Substitutions in a nanobody against an SCP2 domain-containing protein

The target is an SCP2 domain-containing protein from Moraxellaceae.

Target sequence: MAKFLTQDWFTQVNDLTTKAGDLKLPPVIKNLSINLNVTGADGNVSASFYDGVIHQGAKDGALTTLSLDDETLRKVFLERDMGYAMQAFMEGKIRVEGDMGQLMSIQTATPSAEQTQLFKDILAITEI

Starting nanobody, numbered sequentially: EVQLVESGGGLVQAGGSLRLSCVASGIKYPLKSVAWYRQPPGNERDWVATIHLDKIDYADSVKGRFTVSRDNAKNTLYLQMNSLEPEDTATYYCWDDITDIWGQGTLVTVSS

Predicted structure:
Amino acid sequence: MAKFLTQDWFTQVNDLTTKAGDLKLPPVIKNLSINLNVTGADGNVSASFYDGVIHQGAKDGALTTLSLDDETLRKVFLERDMGYAMQAFMEGKIRVEGDMGQLMSIQTATPSAEQTQLFKDILAITEI
Amino acid sequence: EVQLVESGGGLVQAGGSLRLSCVASGIKYPLKSVAWYRQPPGNERDWVATIHLDKIDYADSVKGRFTVSRDNAKNTLYLQMNSLEPEDTATYYCWDDITDIWGQGTLVTVSS
């Protein structure tokens, strides 16, 4: 198991993503391109979400940038707590730059079965 | 390799309480995404309660009466059932979402 957002964690996530292959993403998810500026006790982390998965580092030309702390990202990404996500946005814990339509698309998106299985595999190797 | 084993079922009078346990073996990580379901006699399996990381959700029919909890030191999921009613009669199953493994079930019978 690997601690969330560490180099080892991103390495294992990348290996799982490669193993999963074609995620059969619906167009609304395939079109998401979001950079994440994550602050935390162990320093800052740059990540991105595109092609239906999380990647280490920022993506050039991403449509939206979110700035949030690691605890908030854990609740939104790992716990998938949309109520918490809405509250965090309203409280200013999530700062958004760029295309707000990306966030509206996330709320209505249904992940593929392949993307759901990849998430479960990521959860299994993640130290909380 | 992963197994889930429920226990704690039995016969109880209406208004009574039972505590169900589900012991997981062969899992190499703490329980992260787990649930209780129940199947009334002759009916479909119904969702009862879920723990996903720190988030807990209940079916409307059991809110306020049932409490789900876990002890990751023992790899055990619990269901405390209070104020039992005859309609709670069912075989209760635990389920691990990550592995998609079900337990064998434990029968709860609530008499009037």
């Amino acid at each position: 198991m690997a601690k969330f957002l560490t180099q080892d964690w991103f390495t294992q996530v990348n290996d799982l993503t490669t193993k999963a292959g074609d995620l059969k993403l619906p167009p609304v998810i395939k079109n998401l391109s979001i950079n994440l500026n994550v602050t935390g006790a162990d320093g800052n982390v740059s990540a991105s979400f595109y092609d239906g998965v999380i990647h280490q580092g920022a993506k050039d030309g991403a449509l939206t940038t979110l700035s949030l702390d690691d605890e908030t990202l854990r609740k939104v990404f790992l716990e998938r707590d949309m109520g918490y996500a809405m509250q965090a946005f309203m409280e200013g814990k999530i700062r958004v730059e760029g295309d707000m339509g990306q966030l509206m698309s996330i709320q209505t998106a249904t992940p593929s079965a392949e993307q759901t299985q990849l998430f479960k595999d990521i959860l299994a190797i993640t130290e909380i | 390799e992963v197994q889930l084993v429920e226990s704690g079922g039995g016969l109880v009078q209406a208004g009574g309480s039972l505590r169900l346990s589900c012991v997981a073996s062969g899992i190499k990580y703490p329980l992260k995404s787990v649930a209780w379901y129940r199947q009334p006699p002759g009916n479909e399996r119904d969702w009862v309660a879920t723990i996903h990381l720190d988030k807990i959700d209940y079916a409307d029919s059991v809110k306020g009466r049932f409490t789900v909890s876990r002890d990751n030191a023992k790899n055990t999921l619990y269901l405390q059932m209070n104020s039992l009613e005859p309609e709670d009669t069912a075989t209760y199953y635990c389920w691990d979402d990550i592995t998609d493994i079900w337990g064998q079930g434990t029968l709860v019978t609530v008499s009037s």

All structures and binding effects described here are computed predictions, not measurements.

1. Problem: Would the nanobody variant D97->W, in CDR3, be predicted to engage the target better than the starting design, our initial reference? Solution: No, the reference is predicted to bind far better. D97 forms a salt bridge and a backbone hydrogen bond with target K120, whereas the variant has no reliable placement. Losing the charge and adding a bulky ring may both contribute.

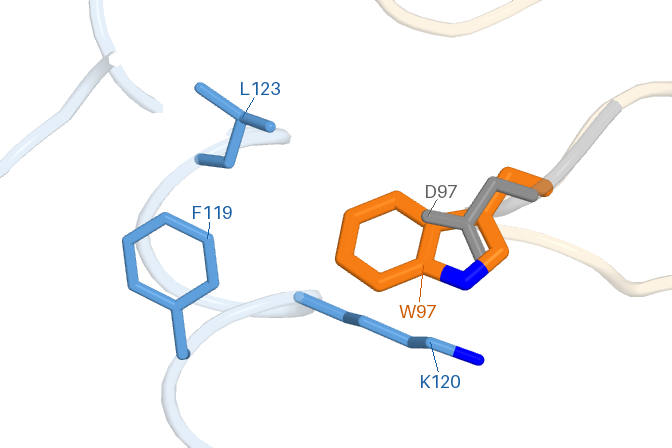
D97->W beside target F119, K120 and L123, with the old side chain gray, the new one orange and target residues blue. Only one of the repeated predictions is pictured each time, with dashes for its possible hydrogen bonds; a bond that most other predictions lack is treated as absent in the text.

2. Problem: Is it true that D54->T, in CDR2, would leave predicted binding unaffected? Solution: No, predicted binding would rise. D54 pairs with target R74 but also sits near the like charge of target E79. Neutral threonine gives up the salt bridge, hydrogen-bonds to target K75 and E79, and rests against E79. The backbones of nanobody T54 and K55 also gain bonds to E79. Replacing repulsion with hydrogen bonds probably explains the gain, and this variant becomes the reference.

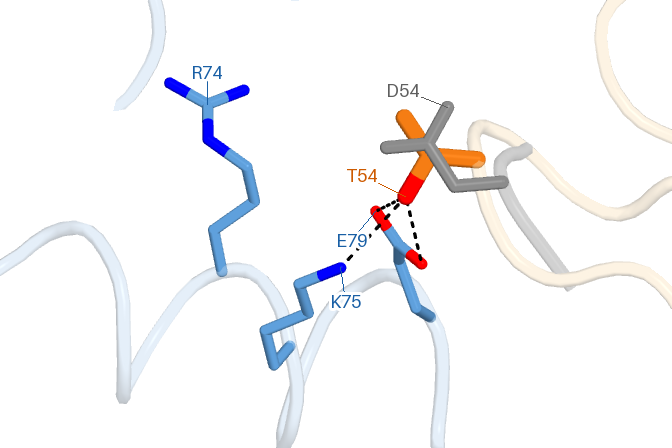
D54->T beside target R74, K75 and E79.

3. Problem: Say whether S33->T/I98->D, in CDR1 and CDR3, raises predicted binding. Solution: It doesn't; predicted binding falls sharply. In the reference, S33 grazes target L123 and I98 lies against target L123 and A124. The variant finds no convincing binding position. A charge on that nonpolar patch is plausibly costly, but the pair cannot establish each substitution's share.

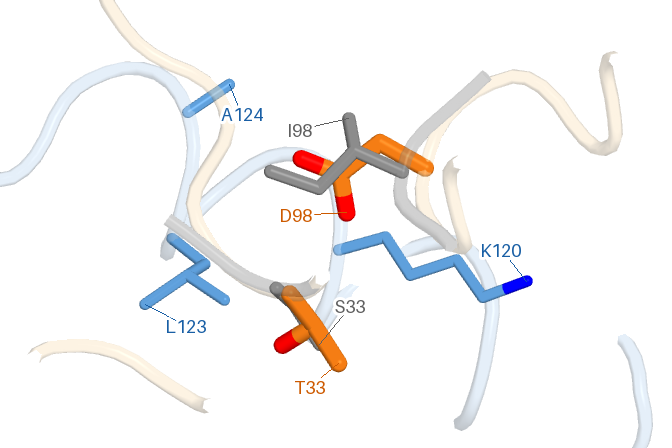
S33->T/I98->D overlaid on the reference pose, with target K120, L123 and A124.

4. Problem: Would the predictions prefer D97->N over the reference? Solution: No, the reference is expected to bind better. Asparagine is similar in size and hydrogen-bonds to target K120 through both backbone and side chain, but it cannot form the salt bridge. Nanobody T54 and K55 also lose their backbone bonds to target E79. The negative charge itself seems to matter.

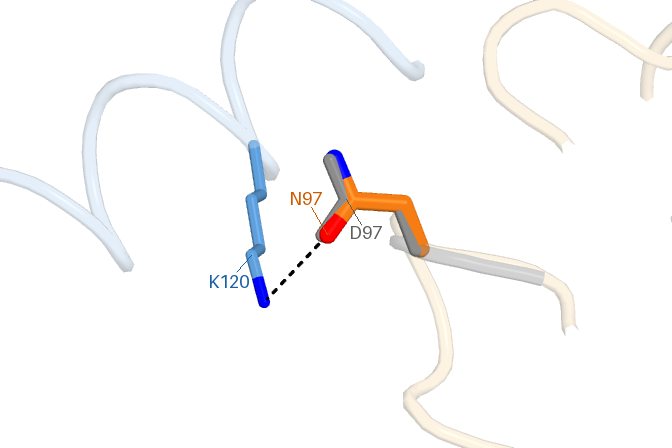
D97->N beside target K120.

5. Problem: Is it true that S33->T alone would leave modelled binding unchanged? Solution: No, modelled binding would drop. Either residue only brushes target L123, yet other contacts shift. Nanobody H52 gains contact with target F119, while Y29 loses target A124 and I98 loses target L123. The extra methyl group may nudge the surrounding loops out of position.

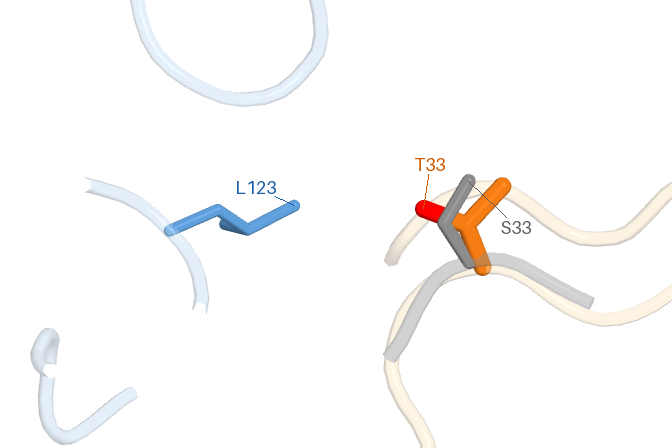
S33->T beside target L123.

6. Problem: Say whether K55->D, in CDR2, raises computed binding. Solution: It doesn't; computed binding is much lower. K55 leans on target D81 and bonds through its backbone to target E79. With aspartate, no dependable complex emerges, perhaps because those two acidic residues repel it.

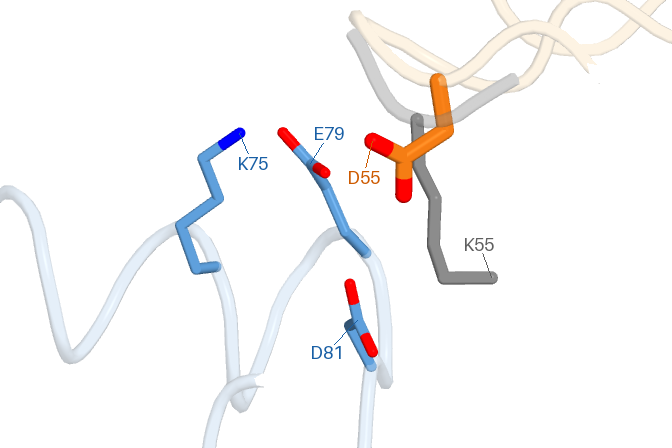
K55->D beside target K75, E79 and D81.

7. Problem: Would H52->F/T54->R, both in CDR2, be expected to engage the target better than the reference? Solution: No, the reference is predicted to bind better. F52 gives up histidine's hydrogen bond to the target L78 backbone and adds contact with target F119 and L123. R54 trades threonine's hydrogen bonds for a salt bridge with target E79. Elsewhere, nanobody K32 reaches target I128, but K55 loses its contacts and D97 loses its backbone bond. These losses may outweigh the gains, though neither substitution can be blamed alone.

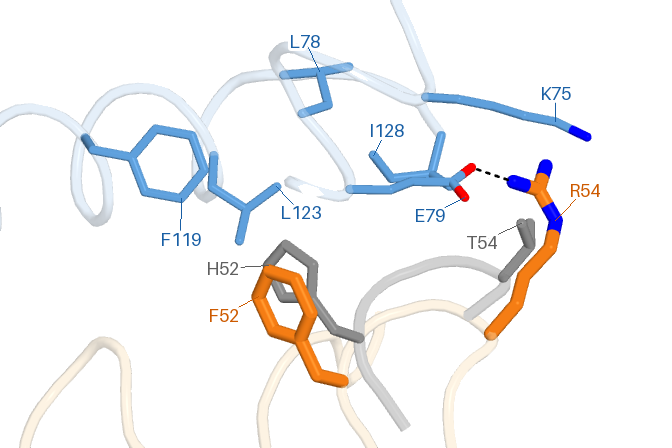
H52->F/T54->R among target K75, L78, E79, F119, L123 and I128.

8. Problem: Is it true that H52->T would make no difference to predicted binding? Solution: No, predicted binding would fall. Threonine hydrogen-bonds to target E79 in place of the L78 backbone. Nanobody Y29 gains contact with target M1 and I125, but L53 loses its packing against target L78 and E79, as does K32 against target L123. A short polar side chain may support the neighboring packing less well.

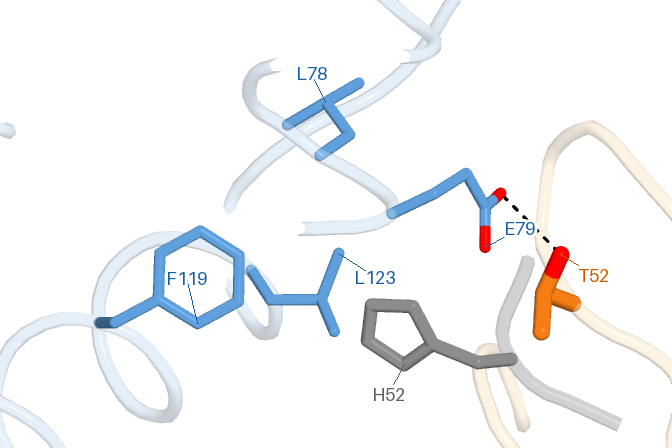
H52->T beside target L78, E79, F119 and L123.

9. Problem: Say whether Y29->R/K55->R, in CDR1 and CDR2, raises predicted binding. Solution: It does, according to the prediction. R29 rests on target A124 as tyrosine does. R55 keeps lysine's contacts and adds hydrogen bonds to the backbone of target E79 and R80, a role suited to arginine's multiple donors. Those bonds could explain the gain, but neither substitution is tested alone. Both pass into the new reference.

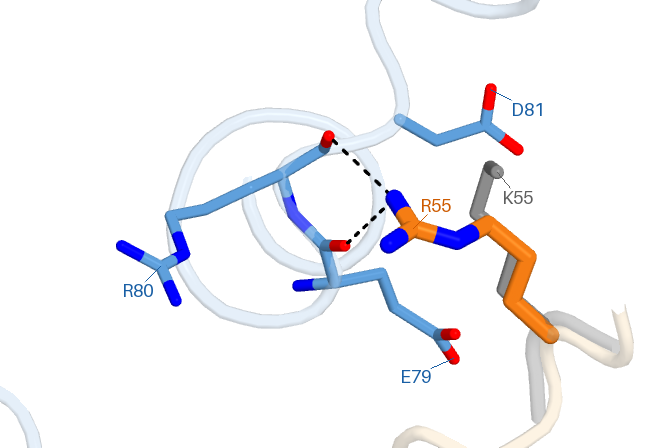
K55->R beside target E79, R80 and D81.

10. Problem: Would I98->R be preferred over the reference in the modelling? Solution: No, the reference is predicted to bind much better. Isoleucine covers target L123 and A124, while the arginine variant cannot be placed with confidence. A long, charged side chain probably suits this nonpolar helix surface poorly, and nearby target K120 may repel it.

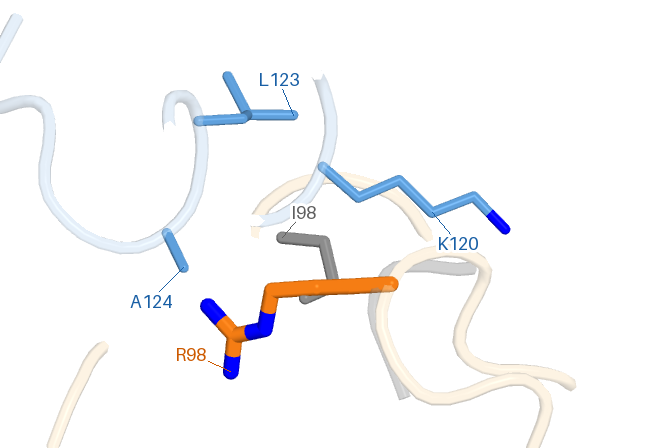
I98->R overlaid on the reference pose, with target K120, L123 and A124.

11. Problem: Is it true that H52->L would leave computed binding unaffected? Solution: No, computed binding would rise greatly. Leucine loses the hydrogen bond to the target L78 backbone, keeps contact with target E79 and adds contact with L123. Nanobody K32 also settles against target A124. Well-fitted hydrophobic packing seems worth more here than the hydrogen bond. Threonine may be too small and polar to supply it, while phenylalanine's effect cannot be separated from that of T54->R. This variant becomes the reference.

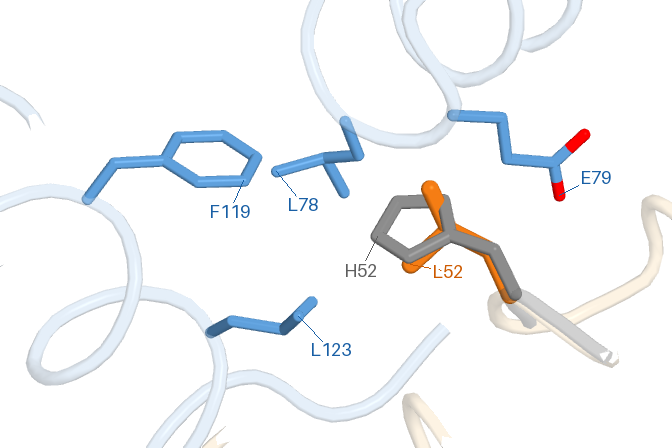
H52->L beside target L78, E79, F119 and L123.

12. Problem: Say whether K32->V, in CDR1, raises modelled binding. Solution: It doesn't; modelled binding drops steeply. K32 touches target M1, L123 and A124 and hydrogen-bonds to the backbone of target L123, A124 and T126. Valine retains only the L123 packing, and the nanobody docks differently. Lysine's amino group likely caps the end of the target helix, which a short nonpolar side chain cannot do.

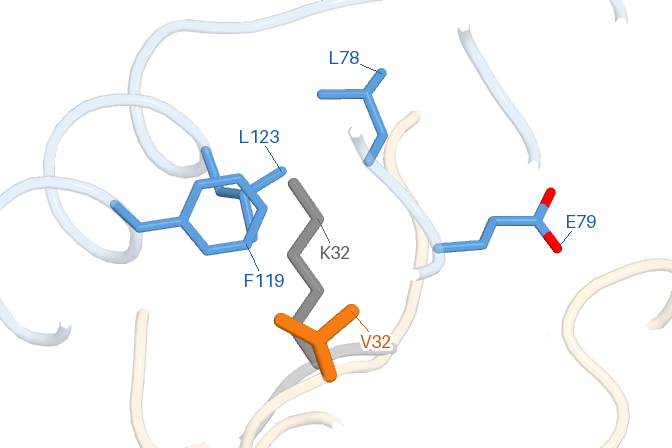
K32->V, with the reference overlaid on the variant's pose, near target L78, E79, F119 and L123.

13. Problem: Would the predictions favor D97->Q over the reference? Solution: No, the reference is expected to bind better. Glutamine keeps the backbone hydrogen bond to target K120 but loses the salt bridge. As with asparagine, a neutral amide appears unable to stand in for the charge.

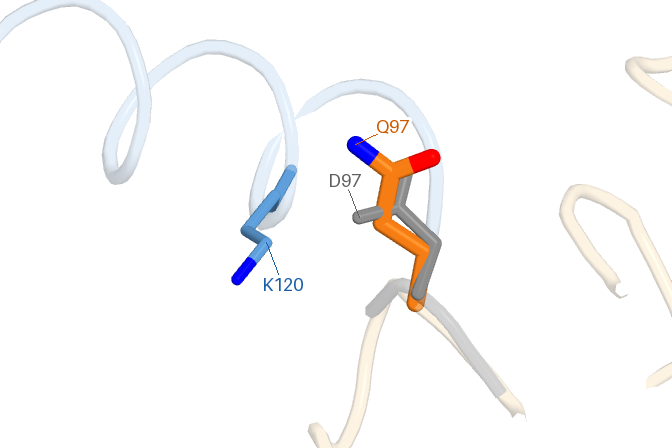
D97->Q beside target K120.

14. Problem: Is it true that L53->R, in CDR2, would leave predicted binding as it is? Solution: No, predicted binding would be far weaker. L53 nestles among target L78, E79, L123 and I128, and the variant yields no trustworthy arrangement. Burying a charge among mostly hydrophobic residues is probably costly, even with E79 nearby.

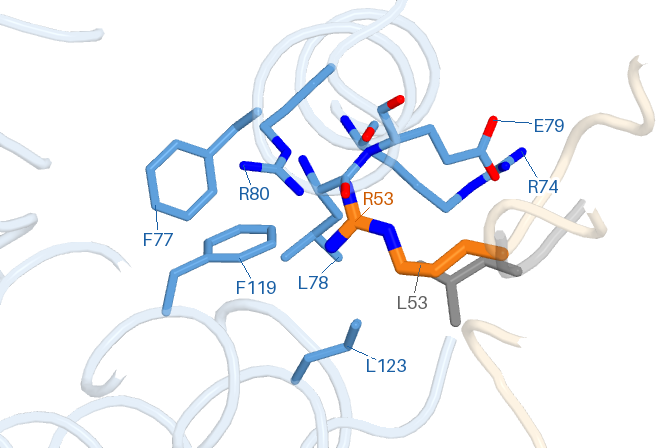
L53->R overlaid on the reference pose, with target residues including L78, E79, F119 and L123.

15. Problem: Say whether R55->W raises expected binding. Solution: It doesn't; expected binding is far lower. R55 lies along target E79 and D81 and hydrogen-bonds to the backbone of target E79 and R80. With tryptophan, the nanobody's placement is uncertain. This acidic stretch seems to favor a flexible, positive donor over a rigid ring.

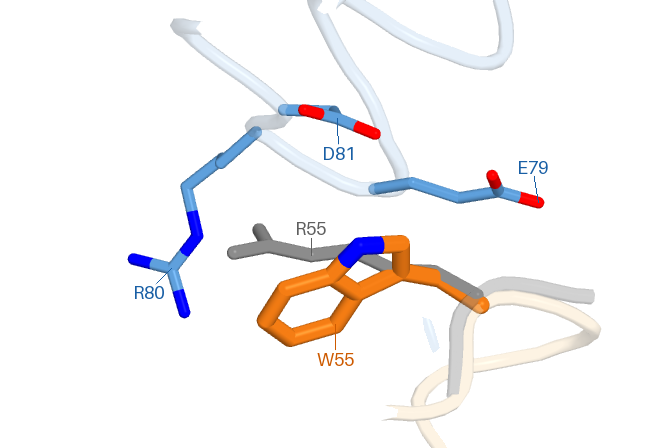
R55->W overlaid on the reference pose, with target E79, R80 and D81.

16. Problem: Would I98->F be predicted to engage the target better than the reference? Solution: No, the reference is predicted to bind far better. Phenylalanine still touches target L123 and A124, but nanobody K32 loses its packing against both, and D97 loses its backbone bond to target K120. The larger ring may displace its neighbors, suggesting that shape matters as well as hydrophobicity.

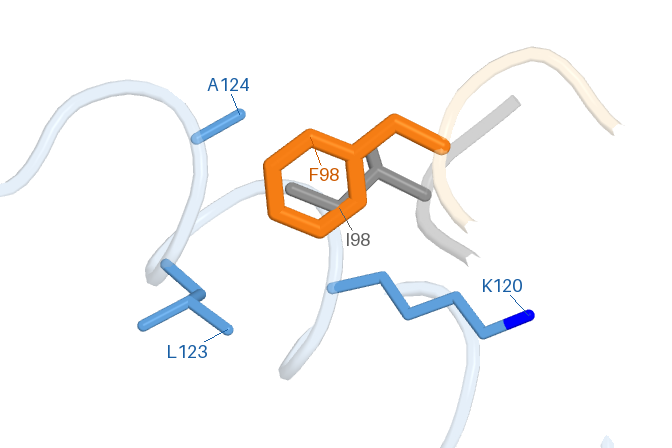
I98->F beside target K120, L123 and A124.

The best design overall carries Y29->R/H52->L/D54->T/K55->R. It is predicted to bind far better than the starting nanobody, with a confidently modelled interface.

Final sequence: EVQLVESGGGLVQAGGSLRLSCVASGIKRPLKSVAWYRQPPGNERDWVATILLTRIDYADSVKGRFTVSRDNAKNTLYLQMNSLEPEDTATYYCWDDITDIWGQGTLVTVSS

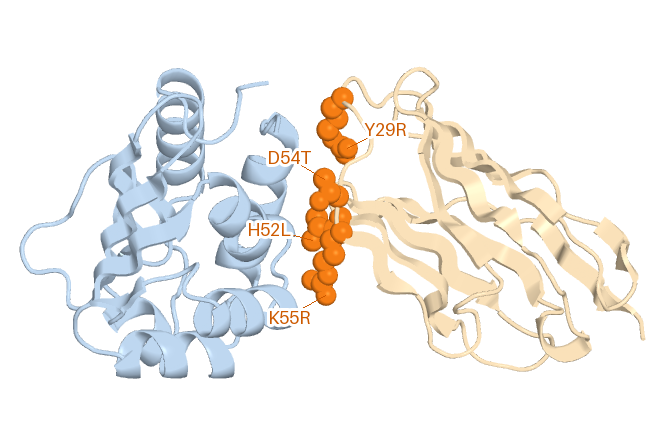
The final complex, with the target pale blue, the nanobody pale orange and side chains that differ from the start as orange spheres.

Against this target, the predictions favor a nanobody with an aliphatic center: L52, L53 and I98 together cover target L78, L123, A124 and I128. Around it they favor specific polar anchors, with K32 bonding to the backbone at the target helix's end and negative D97 pairing with target K120. Along target E79 to D81, they favor a small neutral hydrogen-bonding residue at nanobody position 54 and a long positive one at 55. R29 is compatible, though its own contribution is unresolved.

The predictions argue against charges at nanobody positions 53 and 98, acids at 54 and 55, and large aromatic rings at 55, 97 and 98. They also disfavor neutral amides at 97, a short nonpolar residue at 32, and threonine at 33 or 52.